Minibinder variants against flavin reductase

The target is flavin reductase from Hyphomicrobiales.

Target sequence: MHNGAQQAGEKRGVAVVSNLESRDYRDAMSHVAGAVHVVATSDATVRSGFTATAVASVSDRPPTLVVCANADSATTRAILETGIFSVNALAFDDAMLAEIFAGRTELSGDDRFAEGRWDTLETGAPVLSDALVAFDCRLQQSPLVATHHLLVGEVRAVRYGLRRRALVYRERAFMGL

Starting binder sequence: SDDADSQLGNLEDFDPNDDDNTRVAKSMLRFFLNNGHPYAEIERTARRFLREAKNPIVKAVYRRVLEALKEEMAK

Modelled complex:
């Protein structure tokens, strides 16, 4: 597949891409470093979670964050049903956990939680004990935008772990910062 | 299937003949190399994670990391 806008940019030494295809957008976004998190929920018996970089603070009054979550994800649907989720910022040493929750191993569903230690704070969502920092959230809004739900959560509790380098994702690779 | 993919669906370009465990192992090895770990430190860390892992699937990935490291050292 050939992108004519890419070709034009390469010839001038400053790349400008127009008429973006999905690959062009993903390539551009891969240049933006993102802190790596695991987002998790649970009903009474079954835990579910995914790895994400699309997490941002919305406000500190009240404490509010957003996670952009693929609408086709089983975990996204679980969060919409349970109304609770945790956001667990990963440390440098947690790259394997990030791979597992990204669905890149044979582990699926609740079996993913065999890696790491998990407990609860206020909402009942599974919270990673050794997270760099963890946010325990109640879902407030979940508008569908394009292919993703914007999961807006009120932060009910926060737990700090030990200070360590953060796990970051950039140029399609994990790095420590 | 709980394959949630916000931003991480696009691993590095890998050899299309690699299985999933090999792809993850090479991703992990690249992570260590990109963070400046000398080969000896990578080996020590991977062997420690292999000893500490309880899940056989995770153990298999770390074994594959050690294999990928040997291949890298042979270059």
């Amino acid at each position: 597949m050939h992108n004519g806008a890419q070709q034009a940019g390469e010839k001038r030494g400053v790349a400008v891409v127009s008429n973006l295809e999905s690959r062009d957008y993903r390539d551009a976004m891969s240049h933006v470093a993102g802190a790596v998190h695991v987002v998790a929920t649970s009903d009474a018996t079954v835990r579910s979670g995914f790895t994400a970089t699309a997490v941002a603070s919305v406000s500190d009054r009240p404490p509010t964050l957003v996670v952009c979550a693929n609408a086709d994800s089983a975990t996204t649907r679980a969060i919409l049903e349970t109304g609770i989720f945790s956001v667990n910022a990963l440390a440098f040493d947690d790259a394997m956990l990030a791979e597992i929750f990204a669905g890149r191993t044979e582990l699926s569903g609740d079996d993913r939680f065999a890696e790491g230690r998990w407990d609860t704070l206020e909402t009942g969502a599974p919270v990673l004990s050794d997270a760099l920092v963890a946010f325990d959230c109640r879902l407030q809004q979940s508008p569908l935008v394009a292919t993703h739900h914007l999961l807006v959560g009120e932060v009910r509790a926060v737990r700090y772990g030990l200070r360590r380098r953060a796990l970051v994702y950039r140029e399609r690779a994990f790095m420590g910062l | 299937s709980d394959d949630a993919d916000s931003q991480l669906g696009n691993l590095e370009d890998f050899d299309p003949n690699d299985d999933d465990n090999t792809r993850v192992a090479k991703s992990m090895l690249r992570f260590f190399l990109n963070n400046g770990h000398p080969y000896a430190e990578i080996e020590r860390t991977a062997r420690r994670f292999l000893r500490e892992a309880k899940n056989p699937i995770v153990k298999a990935v770390y074994r594959r990391v050690l294999e990928a490291l040997k291949e890298e050292m042979a270059k």

All structures and effects described here are computed predictions, and none has been confirmed by experiment.

The first step makes Gln7Leu in the binder's N-terminal loop, and predicted affinity is essentially unchanged. Gln7 only grazes target Met29, Thr53 and Tyr169, whereas leucine rests against Met29. Next door, binder Leu8 gains target Thr53 but loses Ala102 and Phe174, so the gains and losses may cancel. The starting design remains the baseline, the best design so far, on which each new edit is made and judged.

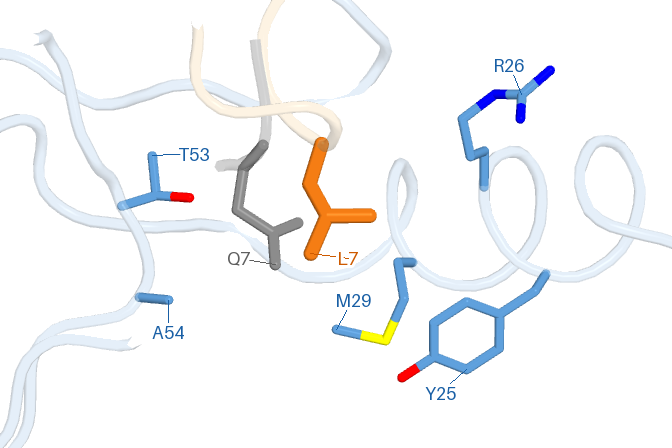
Gln7Leu, with the old side chain in gray, the new one in orange, and target residues including Met29 and Thr53 in blue. Dashes in these pictures mark polar contacts in a single prediction; the discussion ignores those that don't recur across predictions.

Ser6Leu, Glu12Trp and Asn55Tyr, all in binder loops, come together, and predicted affinity falls sharply. In the baseline, Ser6 has no consistent partner, Glu12 brushes target Arg172, and Asn55 lies against target Leu107. The variant cannot be placed reliably on the target, so there are no new contacts to show which of the larger side chains is responsible. The edits are dropped.

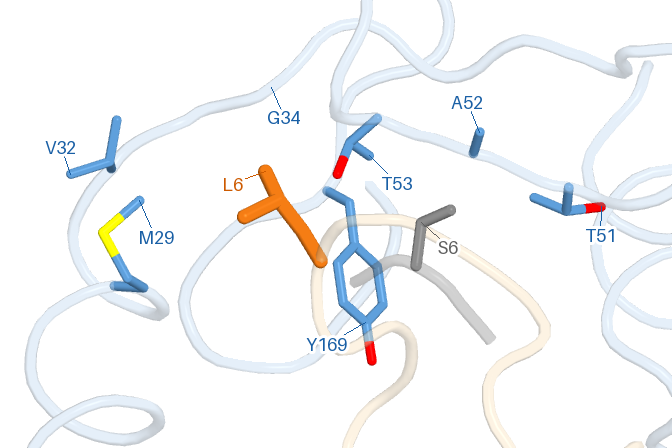
Ser6Leu, with the variant laid onto the earlier design's pose, near target Met29, Thr51, Thr53 and Tyr169.

Asn55His, alone in the loop before binder helix 3, is strongly favored by the calculation. Histidine keeps asparagine's contact with target Leu107, reaches Ala114 and forms a backbone hydrogen bond with Glu115. Binder Lys54 also gains a backbone bond to that glutamate, while binder Val24 and Phe49 pick up target Met96 and Asp93, respectively, and binder Leu8 loses target Ala102. The compact ring probably seats the loop where its backbone can pair with the target. This variant becomes the baseline.

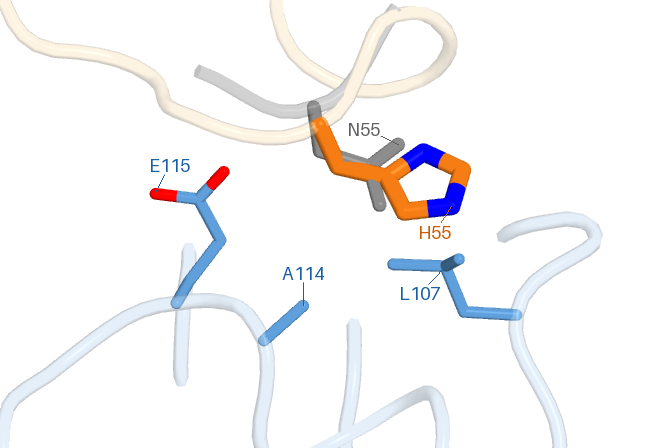
Asn55His beside target Leu107, Ala114 and Glu115.

Near the binder's N-terminus, Asp2Val leaves predicted affinity about level. The aspartate lies against target Ala74, and the valine finds no lasting partner. That contact appears to contribute little, and the baseline keeps Asp2.

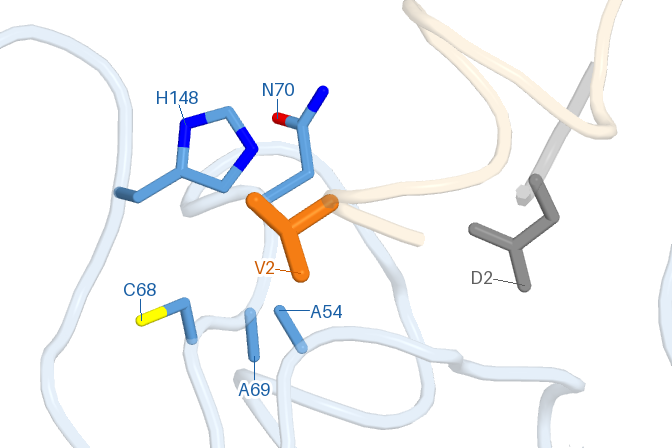
Asp2Val, with the old binder laid onto the new pose, near target Ala54, Cys68 and Asn70.

At the same position, Asp2Glu is neither favored nor disfavored by the calculation. The longer acid only skims target Ala74, and binder Gln7 gains a hydrogen bond to the backbone of target Cys68. Together with the valine result, this suggests that neither charge nor length matters much at position 2 in this baseline. The edit is not kept.

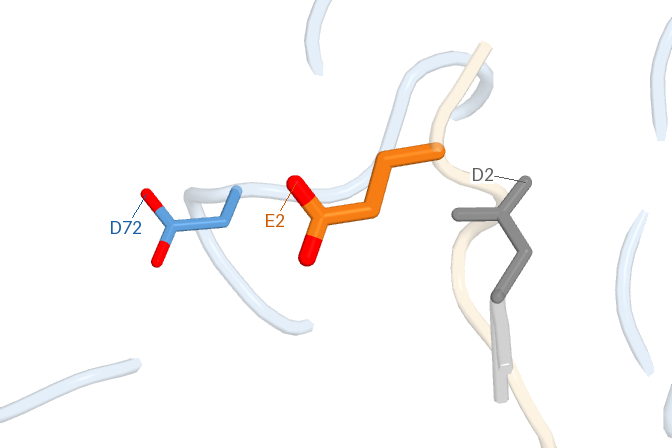
Asp2Glu, with the old binder laid onto the new pose, near target Asp72.

With Phe31Leu and Phe32Tyr, neighbors on binder helix 1, predicted affinity rises. Phe31 covers a hydrophobic patch made of target Phe92, Ala95, Leu167, Phe174 and Met175, and the smaller leucine retains Phe92, Phe174 and Met175. Phe32 has no regular contact, but Tyr32 leans on target Phe92. Binder Val24 meanwhile loses target Met96. Engaging the target's Phe92 ring from both positions may outweigh these losses, although neither edit is tested alone. Both enter the baseline.

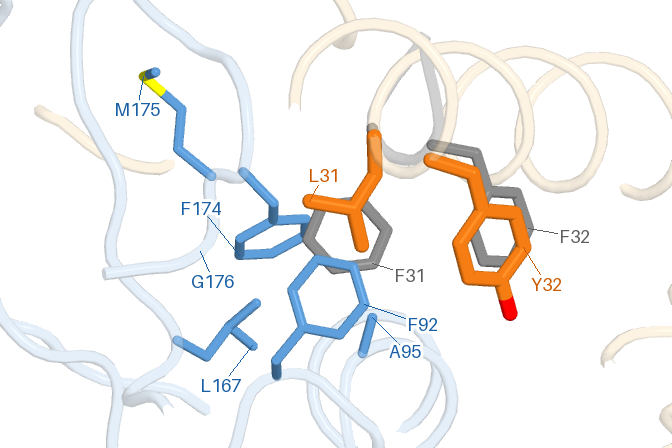
Phe31Leu and Phe32Tyr with target Phe92, Ala95, Leu167, Phe174 and Met175.

Lys54Met, in the loop before binder helix 3, is disfavored by the calculation. Both residues make the backbone hydrogen bond to target Glu115, so the contacts do not explain the result. One possibility is that lysine's positive charge complements the nearby glutamate at a distance, which neutral methionine cannot do. Lys54 stays.

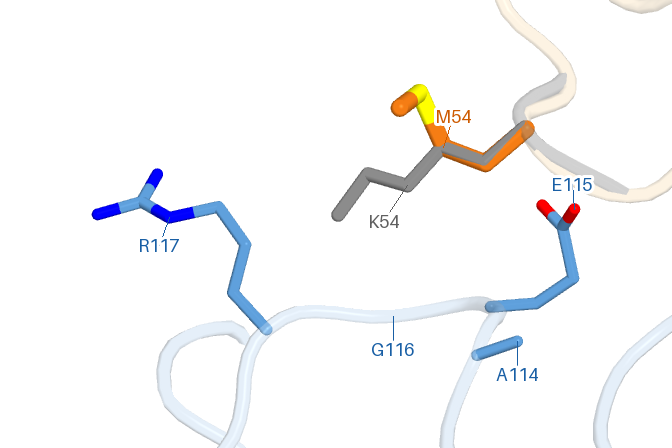
Lys54Met alongside target Ala114, Glu115, Gly116 and Arg117.

Ala4Met, in the binder's N-terminal loop, makes no clear difference to predicted affinity. Alanine has only glancing contact with target Phe50, Thr51 and Asn70, while methionine settles against target Ala102 and Arg104. The loop seems able to exchange one surface for another without net benefit, and the baseline is unchanged.

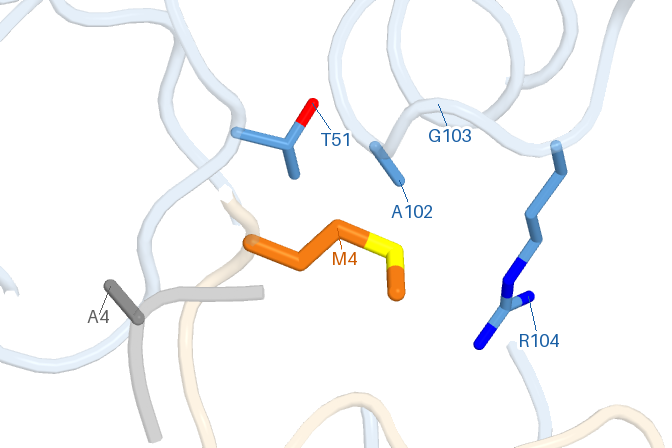
Ala4Met, with the old binder laid onto the new pose, near target Thr51, Ala102 and Arg104.

The next step makes Asn35Asp on binder helix 1, and predicted affinity rises. Both side chains sit against target Phe92, but asparagine's hydrogen bond to the backbone of target Gly176 gives way to a salt bridge with target Arg165. Binder Tyr32 also gains a hydrogen bond to target Asp93, while binder His37 leaves target Phe92. Aspartate has nearly the shape of asparagine, so charge pairing at the rim of the hydrophobic patch is the likely benefit. The edit is carried forward.

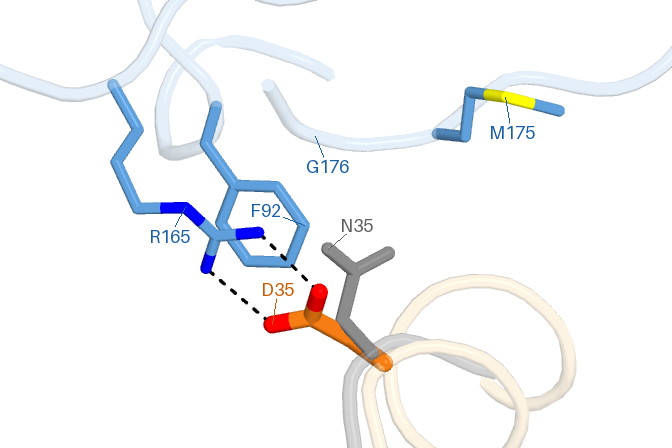
Asn35Asp among target Phe92, Arg165, Met175 and Gly176.

After Leu8Met in the binder's N-terminal loop, predicted affinity holds steady. Methionine keeps leucine's contacts with target Thr51, Thr53, Tyr169 and Phe174 and adds Ala52. Binder Gly9 gains a backbone hydrogen bond to target Tyr169, but binder Asp2 loses a salt bridge to target Arg112. The site appears to accept either hydrophobic side chain, and the baseline retains leucine.

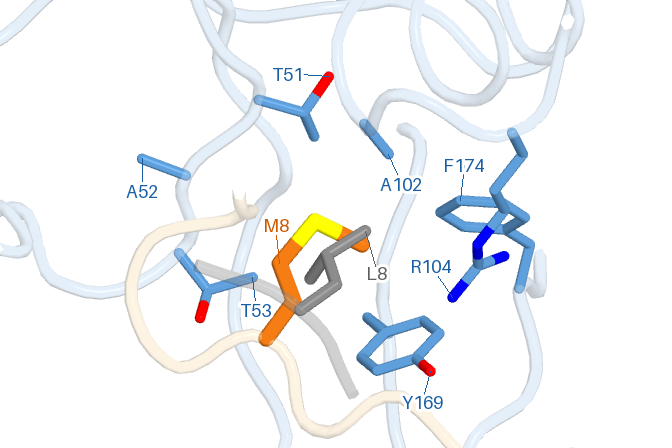
Leu8Met with target Thr51, Ala52, Thr53, Tyr169 and Phe174.

Asn10Gly and Ala53Met, in separate binder loops, together leave predicted affinity about where it is. Position 10 trades a faint contact with target Arg104 for one with Arg172, and Met53 lies against target Glu115, which alanine hardly reaches. Binder His37 regains target Phe92, but the links from binder Asp2 to target Arg112 and from binder Tyr32 to target Asp93 disappear. Added packing may simply offset lost polar bonds. Neither edit is kept.

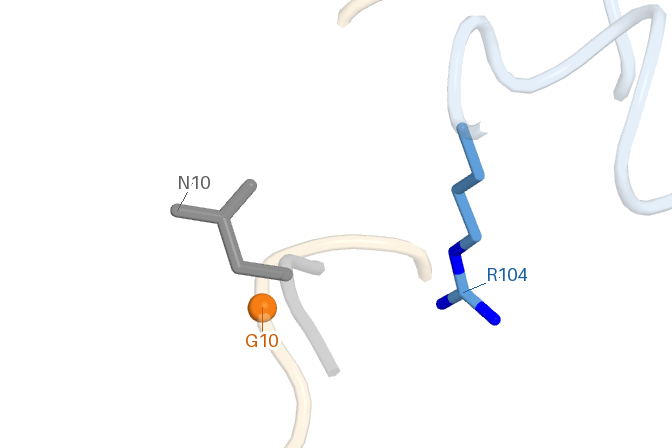
Asn10Gly near target Arg104.

Val24Leu on binder helix 1, Phe49Asp on helix 2 and Lys54Gln in the following loop are, as a set, disfavored by the calculation. Valine touches target Met96, Glu99 and Arg104, while leucine keeps only Glu99. Asp49 gives up phenylalanine's contact with target Asp93, whose like charge may repel it, and Gln54 keeps the backbone bond to target Glu115 but lacks lysine's charge. Binder Ser27 and Tyr32 lose their hydrogen bonds to target Glu99 and Asp93, though binder Gly9 gains one to target Tyr169. Any of the edits could contribute, and the baseline stands.

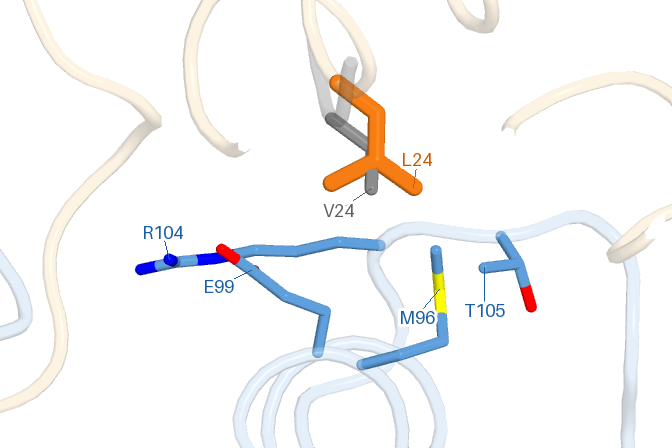
Val24Leu beside target Met96, Glu99, Arg104 and Thr105.

When the binder takes Leu8Met, Gly9Ile and Tyr32Val together, predicted affinity falls. Met8 leaves target Thr51, Thr53 and Phe174, lying instead against Met29 and Tyr169 with a backbone bond to the latter. Ile9 contacts target Tyr169 and Phe174 but loses glycine's backbone bond to Arg104. Val32 still reaches target Phe92, yet has no hydroxyl to offer Asp93, and binder Asp2 loses its salt bridge to target Arg112. Since Leu8Met alone is neutral, the cost probably comes from the other edits or from the combination. None is carried forward.

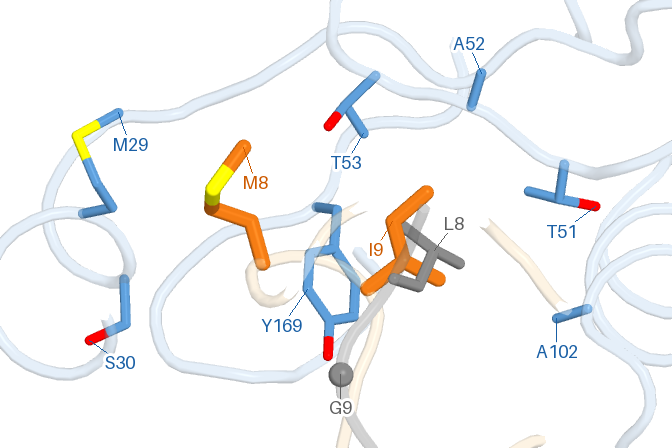
Leu8Met and Gly9Ile, with the old binder laid onto the new pose, near target Met29, Thr51, Thr53 and Tyr169.

Asn10Ile and Leu11Pro in the binder's N-terminal loop, combined with Met28Trp on helix 1, are favored by the calculation. The edited residues gain little themselves. Position 10 shifts its light contact from target Arg104 to Arg172, proline keeps leucine's contact with Arg104, and tryptophan only grazes target Ala95 and Met96, where methionine rests on Met96. Binder Gln7, however, now lies against target Ala54 and hydrogen bonds to the backbone of Thr53 and Ala54, while binder Asp2 loses target Arg112. Proline may stiffen the loop in a helpful shape, but no variant isolates it. All three edits join the baseline.

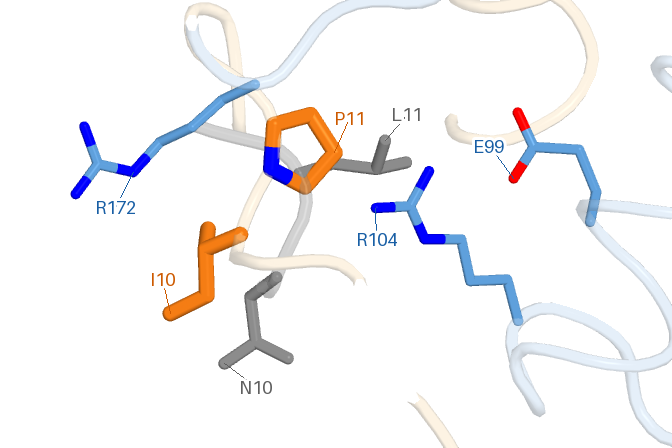
Leu11Pro and Asn10Ile with target Glu99, Arg104 and Arg172.

On binder helix 3, the pair Ile57Ser and Val58His is strongly disfavored by the calculation. Isoleucine lies across target Glu106 and Leu107, which serine scarcely reaches. Valine contacts target Met96 and Glu115, whereas histidine leaves Met96, adds Ile100 and Leu107, and hydrogen bonds to Glu115. Binder Asp5, Ser6 and Gln7 also lose their respective links to target Ser73, Ala102 and Thr51. The new histidine contacts seem a poor substitute for aliphatic packing here, though the two edits cannot be separated. Both are dropped.

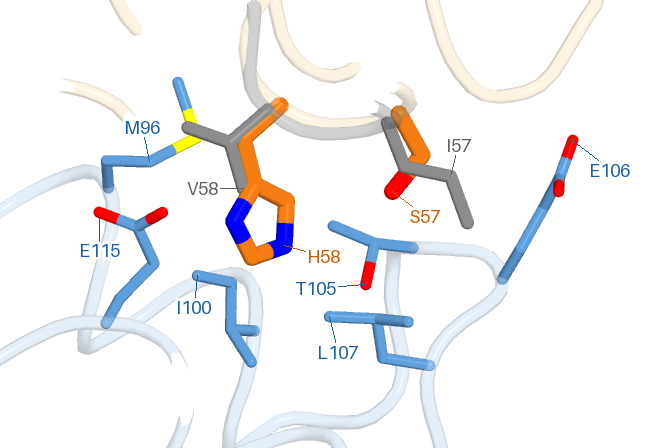
Val58His and Ile57Ser among target Met96, Ile100, Glu106, Leu107 and Glu115.

With Ala4Ser in the binder's N-terminal loop, predicted affinity shows no real change. Alanine brushes target Asn70 and Ser73, while serine sits against Ala102. Binder Asp5 and Gln7 gain hydrogen bonds to target Thr53 but lose those to Ser73 and Thr51, and binder Ser6 leaves target Ala102. As with methionine at this position, the loop appears to find an equivalent arrangement. Ala4 remains in the baseline.

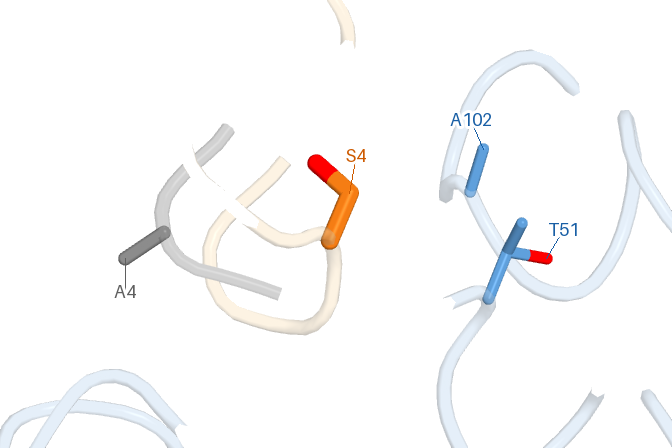
Ala4Ser, with the old binder laid onto the new pose, near target Thr51 and Ala102.

Leu31Val and Tyr32His are made together on binder helix 1, and predicted affinity falls. Valine keeps target Phe92 and Phe174 but loses leucine's contact with Met175. Histidine stays on target Phe92 without tyrosine's hydrogen bond to Asp93. Target Met96 gains binder Trp28 and loses binder Val58. Both new side chains may be too short to span the patch, although their separate effects are unknown. The edits are not kept.

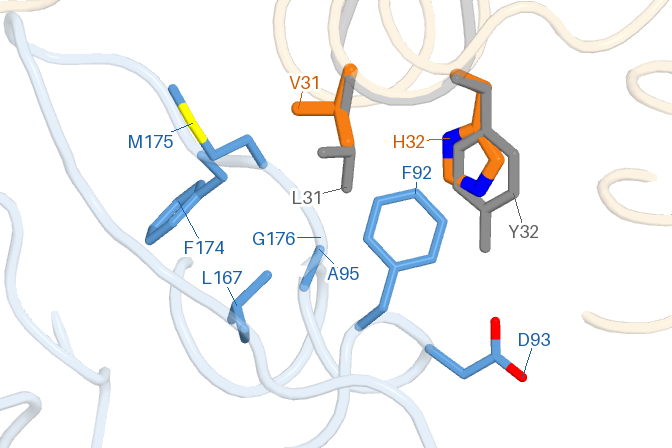
Leu31Val and Tyr32His with target Phe92, Asp93, Phe174 and Met175.

The best design overall carries Asn10Ile, Leu11Pro, Met28Trp, Phe31Leu, Phe32Tyr, Asn35Asp and Asn55His. It is strongly favored by the calculation over the starting binder, and its interface is predicted with confidence.

Final binder sequence: SDDADSQLGIPEDFDPNDDDNTRVAKSWLRLYLNDGHPYAEIERTARRFLREAKHPIVKAVYRRVLEALKEEMAK

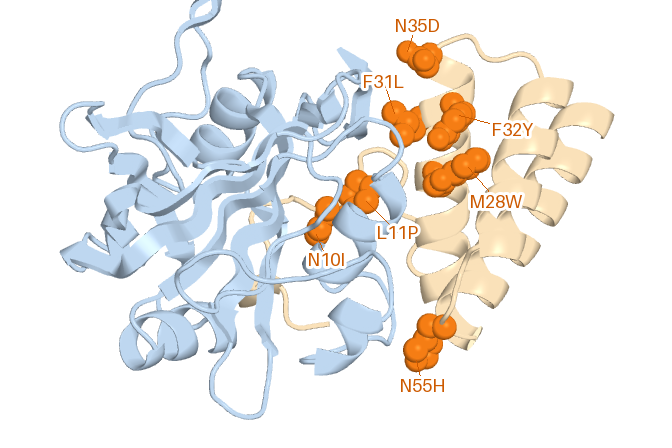
The whole final complex, with the target in pale blue, the binder in pale orange and the side chains that differ from the start as orange spheres.

The predictions favor a binder that covers the target's hydrophobic surfaces and pairs with the polar groups at their edges. On binder helix 1, that means leucine at 31 against target Phe92, Phe174 and Met175, tyrosine at 32 to reach both Phe92 and Asp93, and aspartate at 35 opposite Arg165. Binder Val24 and Ser27 extend this face to target Glu99. Around target Leu107, Ala114 and Glu115, the preference is for histidine at binder position 55, the single edit with the largest predicted gain, with lysine beside it at 54. Binder helix 3 supplies hydrophobic packing, with Ile57 on target Leu107 and binder Val58, Val61 and Tyr62 on target Met96.

In the binder's N-terminal loop, the favored design uses Gln7 to hydrogen bond with the target backbone, a hydrophobic residue at 8 against target Tyr169 and Phe174, and binder Gly9 and Pro11 next to target Arg104. Binder positions 2 and 4 are indifferent to the edits tried. The predictions argue against methionine at 54 and, on the evidence of combined edits only, against polar residues at 57 and 58, shorter side chains at 31 and 32, a branched residue at 9, or leucine at 24 with an acid at 49. Extra contacts alone often leave predicted affinity unchanged, so each is best weighed against what the rest of the interface gives up.